Student: The target is a PadR family transcriptional regulator from Desulfopila. Where does the minibinder sit on it?

Target sequence: MRGKGLAPGRGRGRGGRGKGKRRRMLGFLQPCILLQLNDQDKHGYELLLGLGQFMEDAEEYDPSIIYRLMKDMEVNGFVNSYEGDTSRGPRRKMYHLTEEGRLQLERWVVDLKRSREEIDRLLAAHDKQSRQR

Starting binder: DEEILEILADNIGFFMVDYLENRDPDEIDKEEAKKKTLELFEELAKDLPSEEYEKLKEYFLNEFFESFYEDFLED

Computed backbone of the complex, before any changes:
Amino acid sequence: MRGKGLAPGRGRGRGGRGKGKRRRMLGFLQPCILLQLNDQDKHGYELLLGLGQFMEDAEEYDPSIIYRLMKDMEVNGFVNSYEGDTSRGPRRKMYHLTEEGRLQLERWVVDLKRSREEIDRLLAAHDKQSRQR
Amino acid sequence: DEEILEILADNIGFFMVDYLENRDPDEIDKEEAKKKTLELFEELAKDLPSEEYEKLKEYFLNEFFESFYEDFLED
């Protein structure tokens, strides 16, 4: 699936509804990336592939979103970059989670837990209605 | 094989972000950007078998390259 994770079809999905879909994806993409870096330092493409741990449609994301997001997070001080070792070819940029990045991840975790509780309440109410019928 | 795809994506991807963010949209020469992307691709992919080389070249100079342009212009 070499080329498909880089998502030939992603660019088409951004037409008339791109802003709303982009906001939802960016709102979940950042915590997914921060969490991966909380585990260990990684390359940009590794972070793109690692999205599959959290999202079924990860391979449909536009690669440009990841590289732009990593740049934005570095500008905001959530990550630092350095040149990492490679067994062959040019050196690759590695990313390290900063202390501010760790704090940002914790802020996301709080928000995500709150959202989960709200979703759970909605689903429980629906299930209760189904049993009463 | 997968490592070369990762190397290409990271190198070209970060090049494109840096290139586009350092210029005014009105000053961007798309053909020049594509030429520089090709030069980078050729250096990194020079040892690939011909079929794989052409397949990756088509992807990186078309769909991959255009995705950055679309995102940049929408901002």
């Amino acid at each position: 699936m070499r080329g498909k994770g880089l998502a030939p079809g992603r660019g088409r999905g951004r037409g008339g509804r791109g802003k709303g879909k982009r906001r939802r994806m960016l709102g979940f993409l950042q915590p997914c990336i921060l969490l991966q870096l909380n585990d260990q330092d990684k390359h940009g493409y590794e972070l793109l592939l690692g999205l599959g741990q959290f999202m079924e449609d990860a391979e449909e994301y536009d690669p440009s979103i990841i590289y732009r997001l990593m740049k934005d997070m570095e500008v905001n001080g959530f990550v630092n970059s350095y040149e990492g070792d490679t067994s062959r070819g040019p050196r690759r940029k590695m990313y390290h989670l900063t202390e501010e990045g760790r704090l940002q991840l914790e802020r996301w975790v709080v928000d995500l837990k709150r959202s989960r509780e709200e979703i759970d309440r909605l689903l429980a109410a629906h299930d209760k209605q189904s049993r009463q019928r | 094989d997968e490592e070369i795809l990762e190397i290409l994506a990271d190198n070209i991807g970060f090049f494109m972000v840096d290139y586009l963010e350092n210029r005014d949209p009105d000053e961007i020469d798309k053909e020049e950007a594509k030429k520089k992307t090709l030069e980078l691709f050729e250096e990194l992919a020079k040892d690939l078998p011909s079929e794989e080389y052409e397949k990756l070249k088509e992807y990186f100079l078309n769909e991959f390259f255009e995705s950055f342009y679309e995102d940049f212009l929408e901002d």

Tutor: Its first and third helices meet the target helices bearing Tyr45, Tyr67 and Arg68, and a loop bearing Pro90 and Arg92. All structures and outcomes here are predictions, with no measured affinities behind them. Mutated residues are always the binder's, and their contact partners the target's.

Student: What do Leu5 to Asp and Tyr59 to Met do?

Tutor: Leu5 rests on Tyr45, and Tyr59 grazes Pro63. The calculation is indifferent, so the start stays. The pose shifts and neither replacement holds a contact, suggesting both contacts are dispensable here.

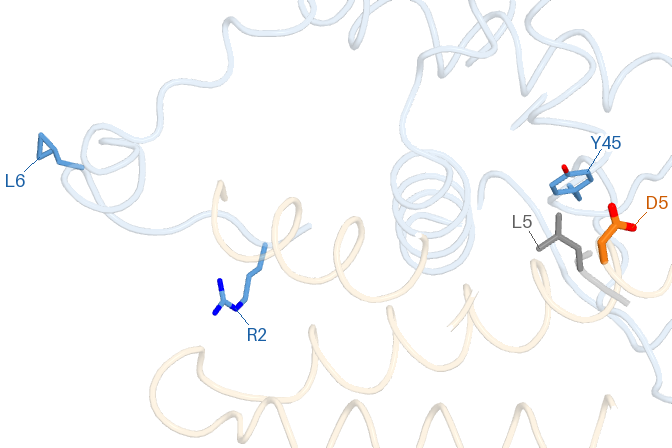
Leu5 to Asp near target Tyr45, with the old side chain gray, the new orange and target residues blue. Throughout, dashed lines are the polar contacts of just the one model drawn; some don't hold up in repeat predictions, and the text doesn't count them.

Student: Glu6 to Ser and Phe14 to Trp?

Tutor: Glu6 touches Tyr45 and salt-bridges Arg92; Phe14 touches Tyr67, Met70, Lys93 and Tyr95. The score is about level. Ser6 hydrogen-bonds to Arg92 and Trp14 keeps only Lys93, so Phe14's broad packing may matter little.

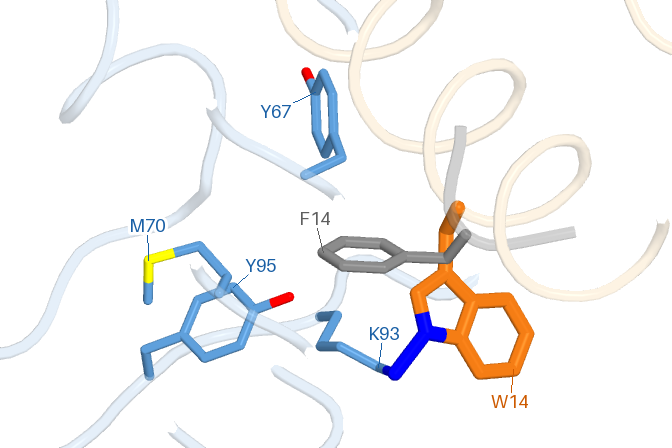
Phe14 to Trp, with target Tyr67, Met70, Lys93 and Tyr95.

Student: Ile7 to Leu and Asp10 to Asn?

Tutor: Ile7 lies against Pro90 and Arg92. Asp10 salt-bridges Arg92 and hydrogen-bonds to Tyr67 and the Tyr45 backbone. The calculation strongly disfavors this pair. No reliable pose emerges, perhaps because that network needs a carboxylate, though Leu7 may contribute.

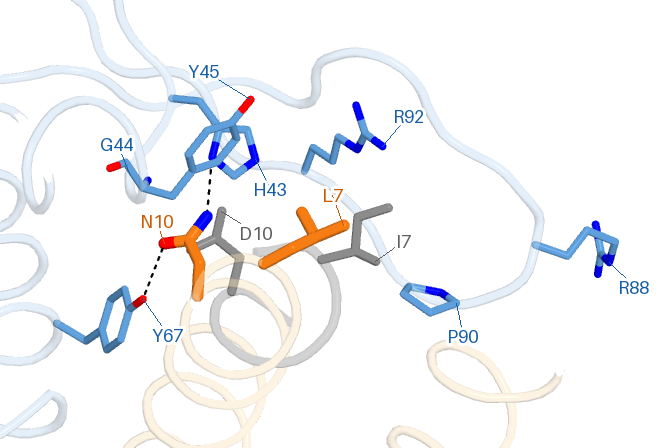
Asp10 to Asn and Ile7 to Leu, with target Tyr45, Tyr67 and Arg92.

Student: Ser67 to Ile and Asp75 to Gln?

Tutor: Ser67 hydrogen-bonds to Asp62, and the terminal Asp75 pairs with Arg68. The score hardly moves. Gln75 only brushes Arg68, but Ile67 against Asp62 and Pro63, plus new contacts elsewhere, may compensate.

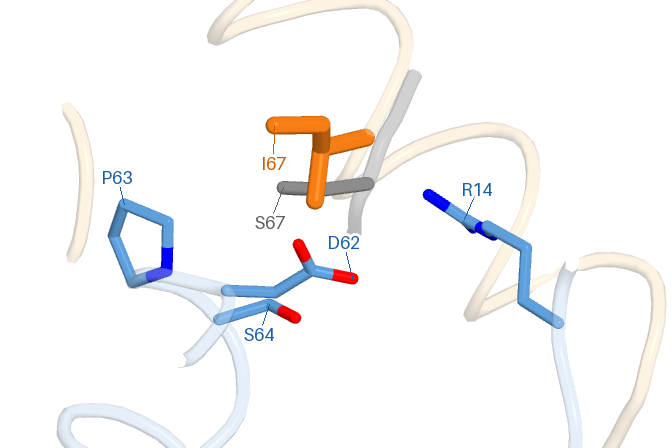
Ser67 to Ile, with target Asp62 and Pro63.

Student: And Ser67 to Ile with Asp71 to Ser?

Tutor: Besides Ser67's bond, this alters Asp71, which bridges Arg14 and Arg22 and bonds to Ser64 and Arg68. It roughly ties with the start. Ile67 touches Pro63 and Ser71 bonds to Arg68; less repulsion from nearby Asp62 may offset the lost bridges.

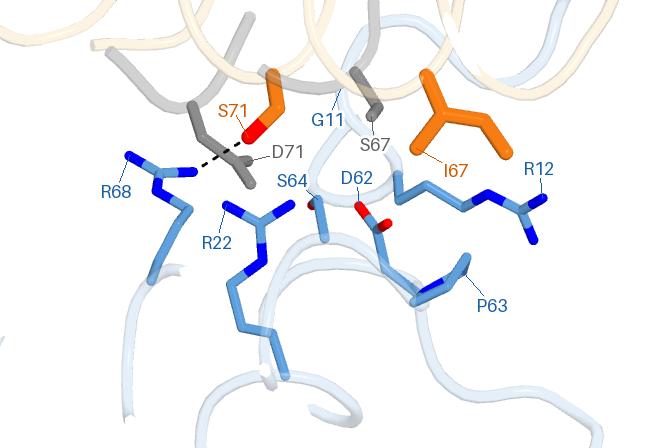
Asp71 to Ser and Ser67 to Ile, with target Asp62, Pro63 and Arg68.

Student: Phe14 to Asp and Leu20 to Phe?

Tutor: Phe14 covers the patch around Tyr67 and Lys93; Leu20 has no stable partner. Favored by the calculation, this becomes the best design so far. Asp14 touches Lys93 and Phe20 stays unengaged. An acid may suit this basic neighborhood, but neither mutation is tested alone.

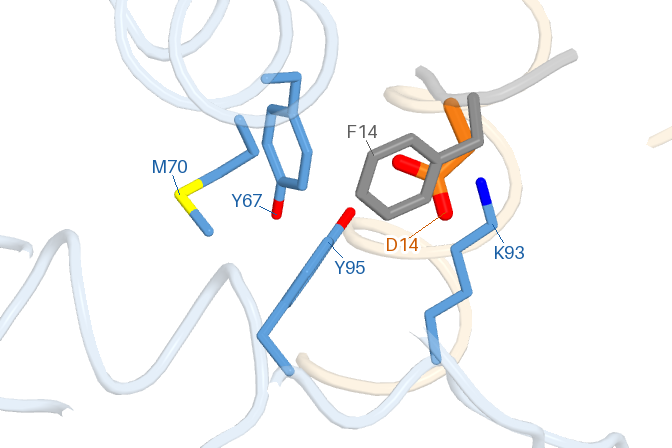
Phe14 to Asp, with target Tyr67 and Lys93.

Student: On that design, Leu5 to Glu and Ala9 to Ile?

Tutor: Leu5 now skims Tyr45, while Ala9 touches it and bonds through its backbone to Tyr67. The result is far inferior by the score. Glu5 finds no partner; Ile9 touches both tyrosines, but binder Asp18 loses its bridge to Lys71. Branching beside the backbone may fit poorly here.

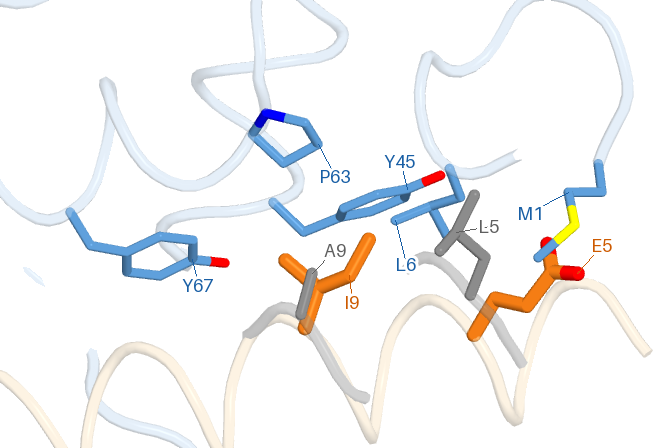
Ala9 to Ile and Leu5 to Glu near target Tyr45 and Tyr67, with the old binder overlaid on the new pose.

Student: Ile7 to His and Pro25 to Asp?

Tutor: Ile7 meets Pro90 and Arg92; Pro25 is in an unengaged loop. The calculation has no real preference, so neither is kept. His7 adds Arg88 and a bond to Pro90's backbone, to no evident benefit.

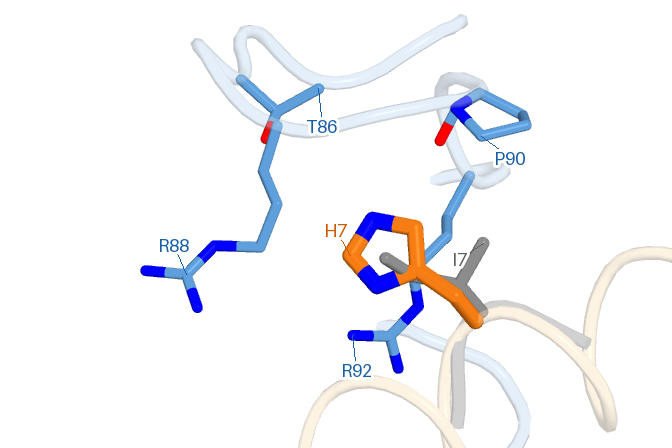
Ile7 to His, with target Arg88, Pro90 and Arg92.

Student: Phe68 to Gln and Leu73 to Tyr?

Tutor: Phe68 covers Pro63, Ser64 and Tyr67; Leu73 makes no lasting contact. This round is disfavored. The binder shifts and Gln68 retains only Ser64, suggesting the aromatic packing is missed.

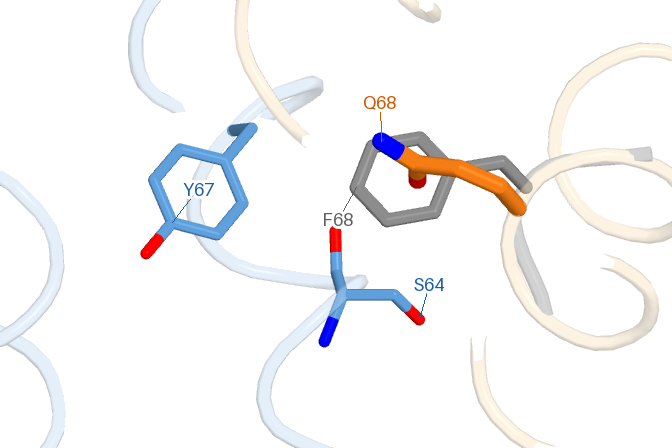
Phe68 to Gln, overlaid in the new pose, with target Ser64 and Tyr67.

Student: Glu6 to Asp and Ala9 to Trp?

Tutor: Both touch Tyr45, with Glu6 also bridging Arg92. By the score, the variant is inferior. Asp6 keeps the bridge and Trp9 spreads across Tyr45, Leu48, Tyr67 and their neighbors. But the pose shifts and binder Asp10 loses its side-chain bonds, so tryptophan is probably too bulky.

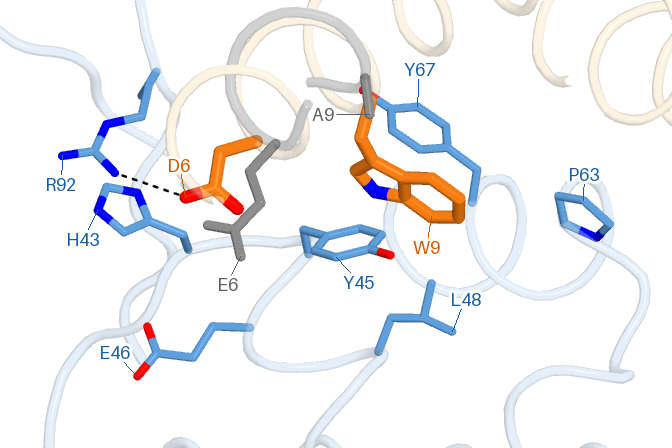
Ala9 to Trp and Glu6 to Asp, with target Tyr45, Leu48, Tyr67 and Arg92.

Student: Asp10 to Glu and Phe72 to Met?

Tutor: Asp10 links Tyr45, Tyr67 and Arg92; Phe72 grazes Arg68. This is heavily disfavored, leaving no trustworthy pose. Glutamate keeps the charge but adds a carbon, so reach may matter, although Met72 could share the blame.

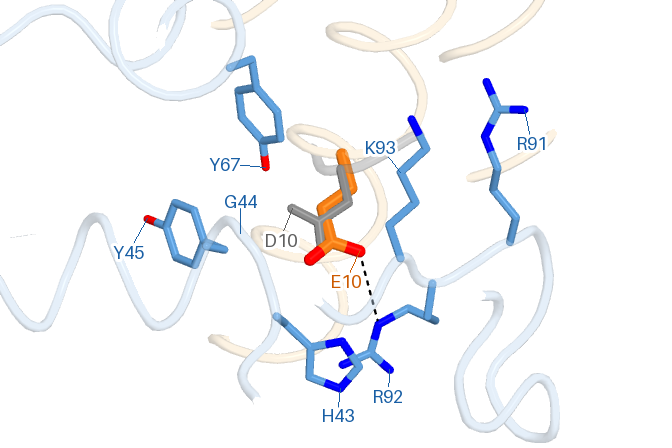
Asp10 to Glu, with target Tyr45, Tyr67 and Arg92.

Student: Glu6 to Leu and Asp75 to Gln?

Tutor: These acids pair with Arg92 and Arg68, respectively. Replacing them is inferior by the score. Leu6 still touches Tyr45, but both salt bridges vanish, which may be the cost.

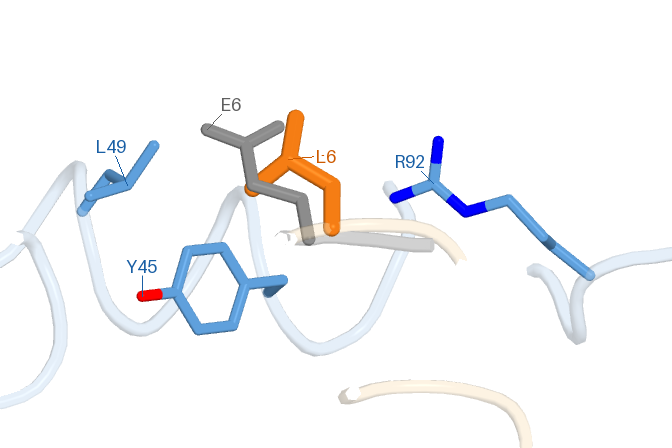
Glu6 to Leu, overlaid in the new pose, with target Tyr45 and Arg92.

Student: Glu6 to Ala and Asp71 to Asn?

Tutor: Glu6 meets Tyr45 and Arg92; Asp71 now bridges Arg22 and Arg68 and bonds to Ser64. The pair is superior by the score and carries forward. In a shifted pose, Ala6 touches Tyr45 and Asn71 hydrogen-bonds to Arg68. Those bridges seem expendable, though the contacts don't clearly explain the gain.

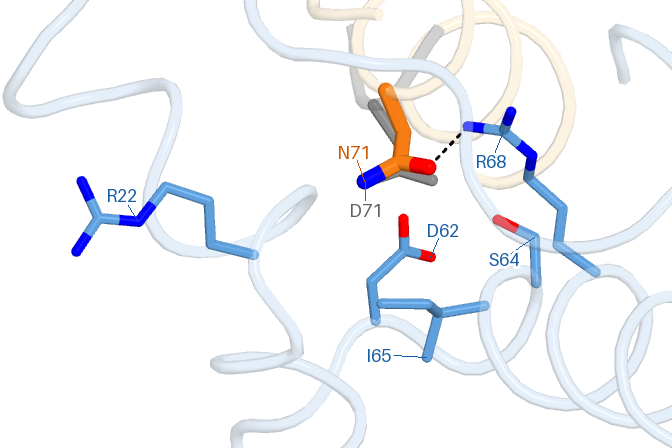
Asp71 to Asn, with target Arg22, Ser64 and Arg68.

Student: Glu2 to Lys and Asp75 to Gln?

Tutor: Glu2 skims Tyr45 and Leu49; Asp75 still pairs with Arg68. The calculation disfavors this. Lys2 has no partner, and binder positions 21, 71 and 75 all lose bonds to Arg68, a plausible cause.

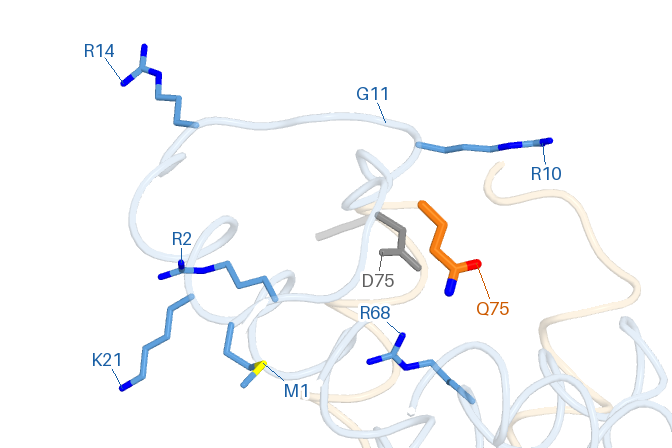
Asp75 to Gln, with target Arg14, Lys21 and Arg68.

Student: Ala6 to Ser and Phe72 to Ile?

Tutor: Ala6 rests on Tyr45, and Phe72 now on Arg68. This scores as inferior to the best design so far. Ser6 gains bonds to Arg92, but binder positions 68 and 72 stop covering Arg68, which may outweigh them.

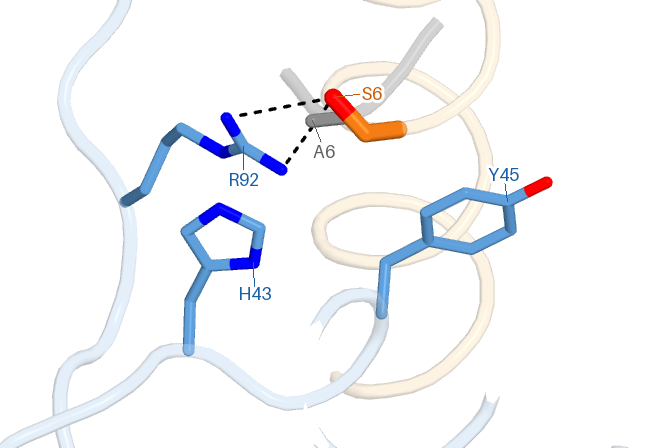
Ala6 to Ser, with target Tyr45 and Arg92.

Student: Glu21 to Ile and Asn71 to Ser?

Tutor: Both engage Arg68, Glu21 through a salt bridge. The change is disfavored by the calculation. Ser71 preserves the hydrogen bonds while Ile21 touches Lys71 instead, so the lost bridge is the likelier cause.

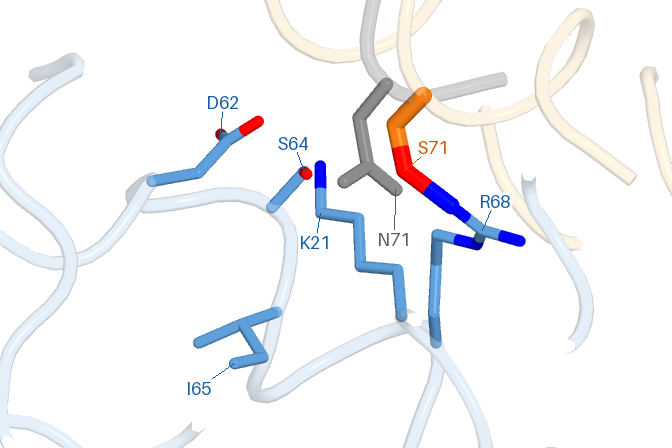
Asn71 to Ser, with target Ile65 and Arg68.

Student: Leu5 to Ile and Ala9 to Phe?

Tutor: Both lie against Tyr45, and Ala9's backbone bonds to Tyr67. The calculation favors the pair, and both are kept. Ile5 stays on Tyr45, while Phe9 spans Tyr45, Leu48 and Tyr67. Its ring seems to fill this patch while sparing binder Asp10's side-chain bonds, unlike tryptophan, though Ile5 may also help.

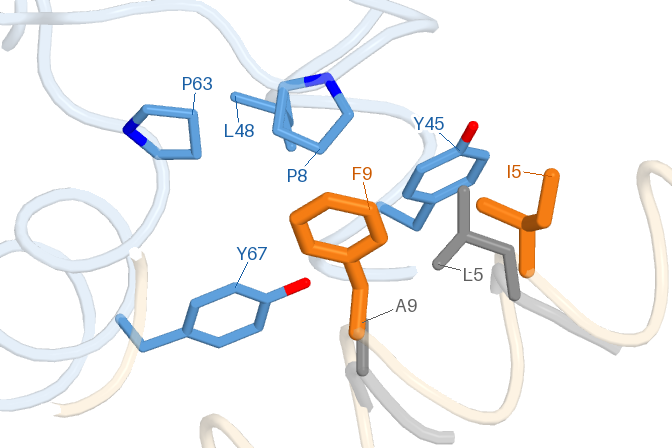
Ala9 to Phe and Leu5 to Ile, with target Tyr45, Leu48 and Tyr67.

Student: Gly13 to Ala and Glu21 to Asp?

Tutor: Gly13 just reaches Tyr67, and Glu21 bridges Arg68. This round is inferior by the score. The pose moves, with Ala13 against Tyr67 and Asp21 against Lys71. The added methyl may crowd the interface, or the shorter acid may fall short of Arg68.

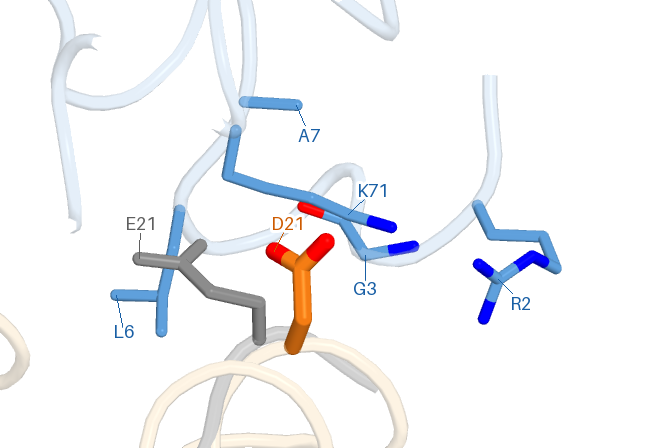
Glu21 to Asp, overlaid in the new pose, with target Lys71.

Student: Ile5 to Phe and Asp75 to Gln?

Tutor: Ile5 touches Tyr45, and Asp75 bridges Arg68. The calculation sharply disfavors the change. Both replacements keep their partners, but the pose shifts, the bridge disappears and binder Glu2 loses a hydrogen bond to Tyr45. Extra bulk and lost charge may both count.

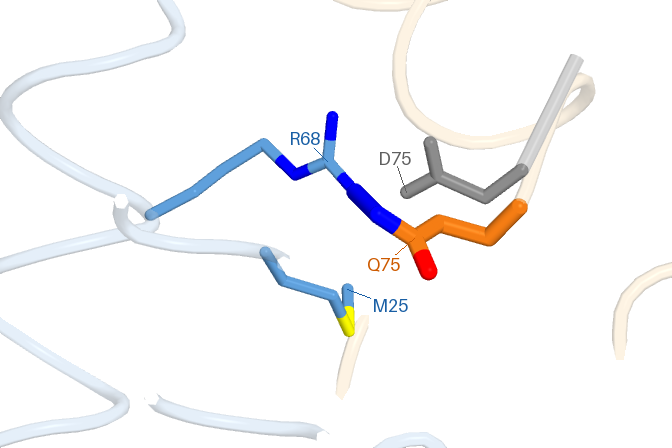
Asp75 to Gln, overlaid in the new pose, with target Met25 and Arg68.

Student: Which design is best overall?

Tutor: The one carrying Ile5, Ala6, Phe9, Asp14, Phe20 and Asn71. It is far superior to the start by the score, with a confidently predicted interface.

Final binder: DEEIIAILFDNIGDFMVDYFENRDPDEIDKEEAKKKTLELFEELAKDLPSEEYEKLKEYFLNEFFESFYENFLED

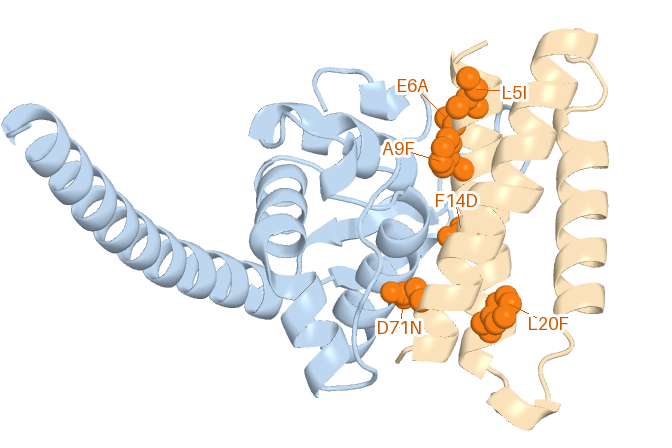
The final complex, with the target pale blue, the binder pale orange and mutated side chains as orange spheres.

Student: So what does this target want from a binder?

Tutor: On the binder's first helix, the predictions favor Asp10 bonding to target Tyr45, Tyr67 and Arg92. Around it they favor an aliphatic residue at 5, a small alanine at 6 and phenylalanine at 9, all against Tyr45, while position 14 needs no ring.

They also favor surrounding target Arg68 with binder acids at 21 and 75, a hydrogen-bonding residue at 71, and aromatic rings at 68 and 72. They argue against altering Asp10, placing isoleucine or tryptophan at 9, or stripping contacts from Arg68. Since the mutations come in pairs, each single-position preference remains an inference.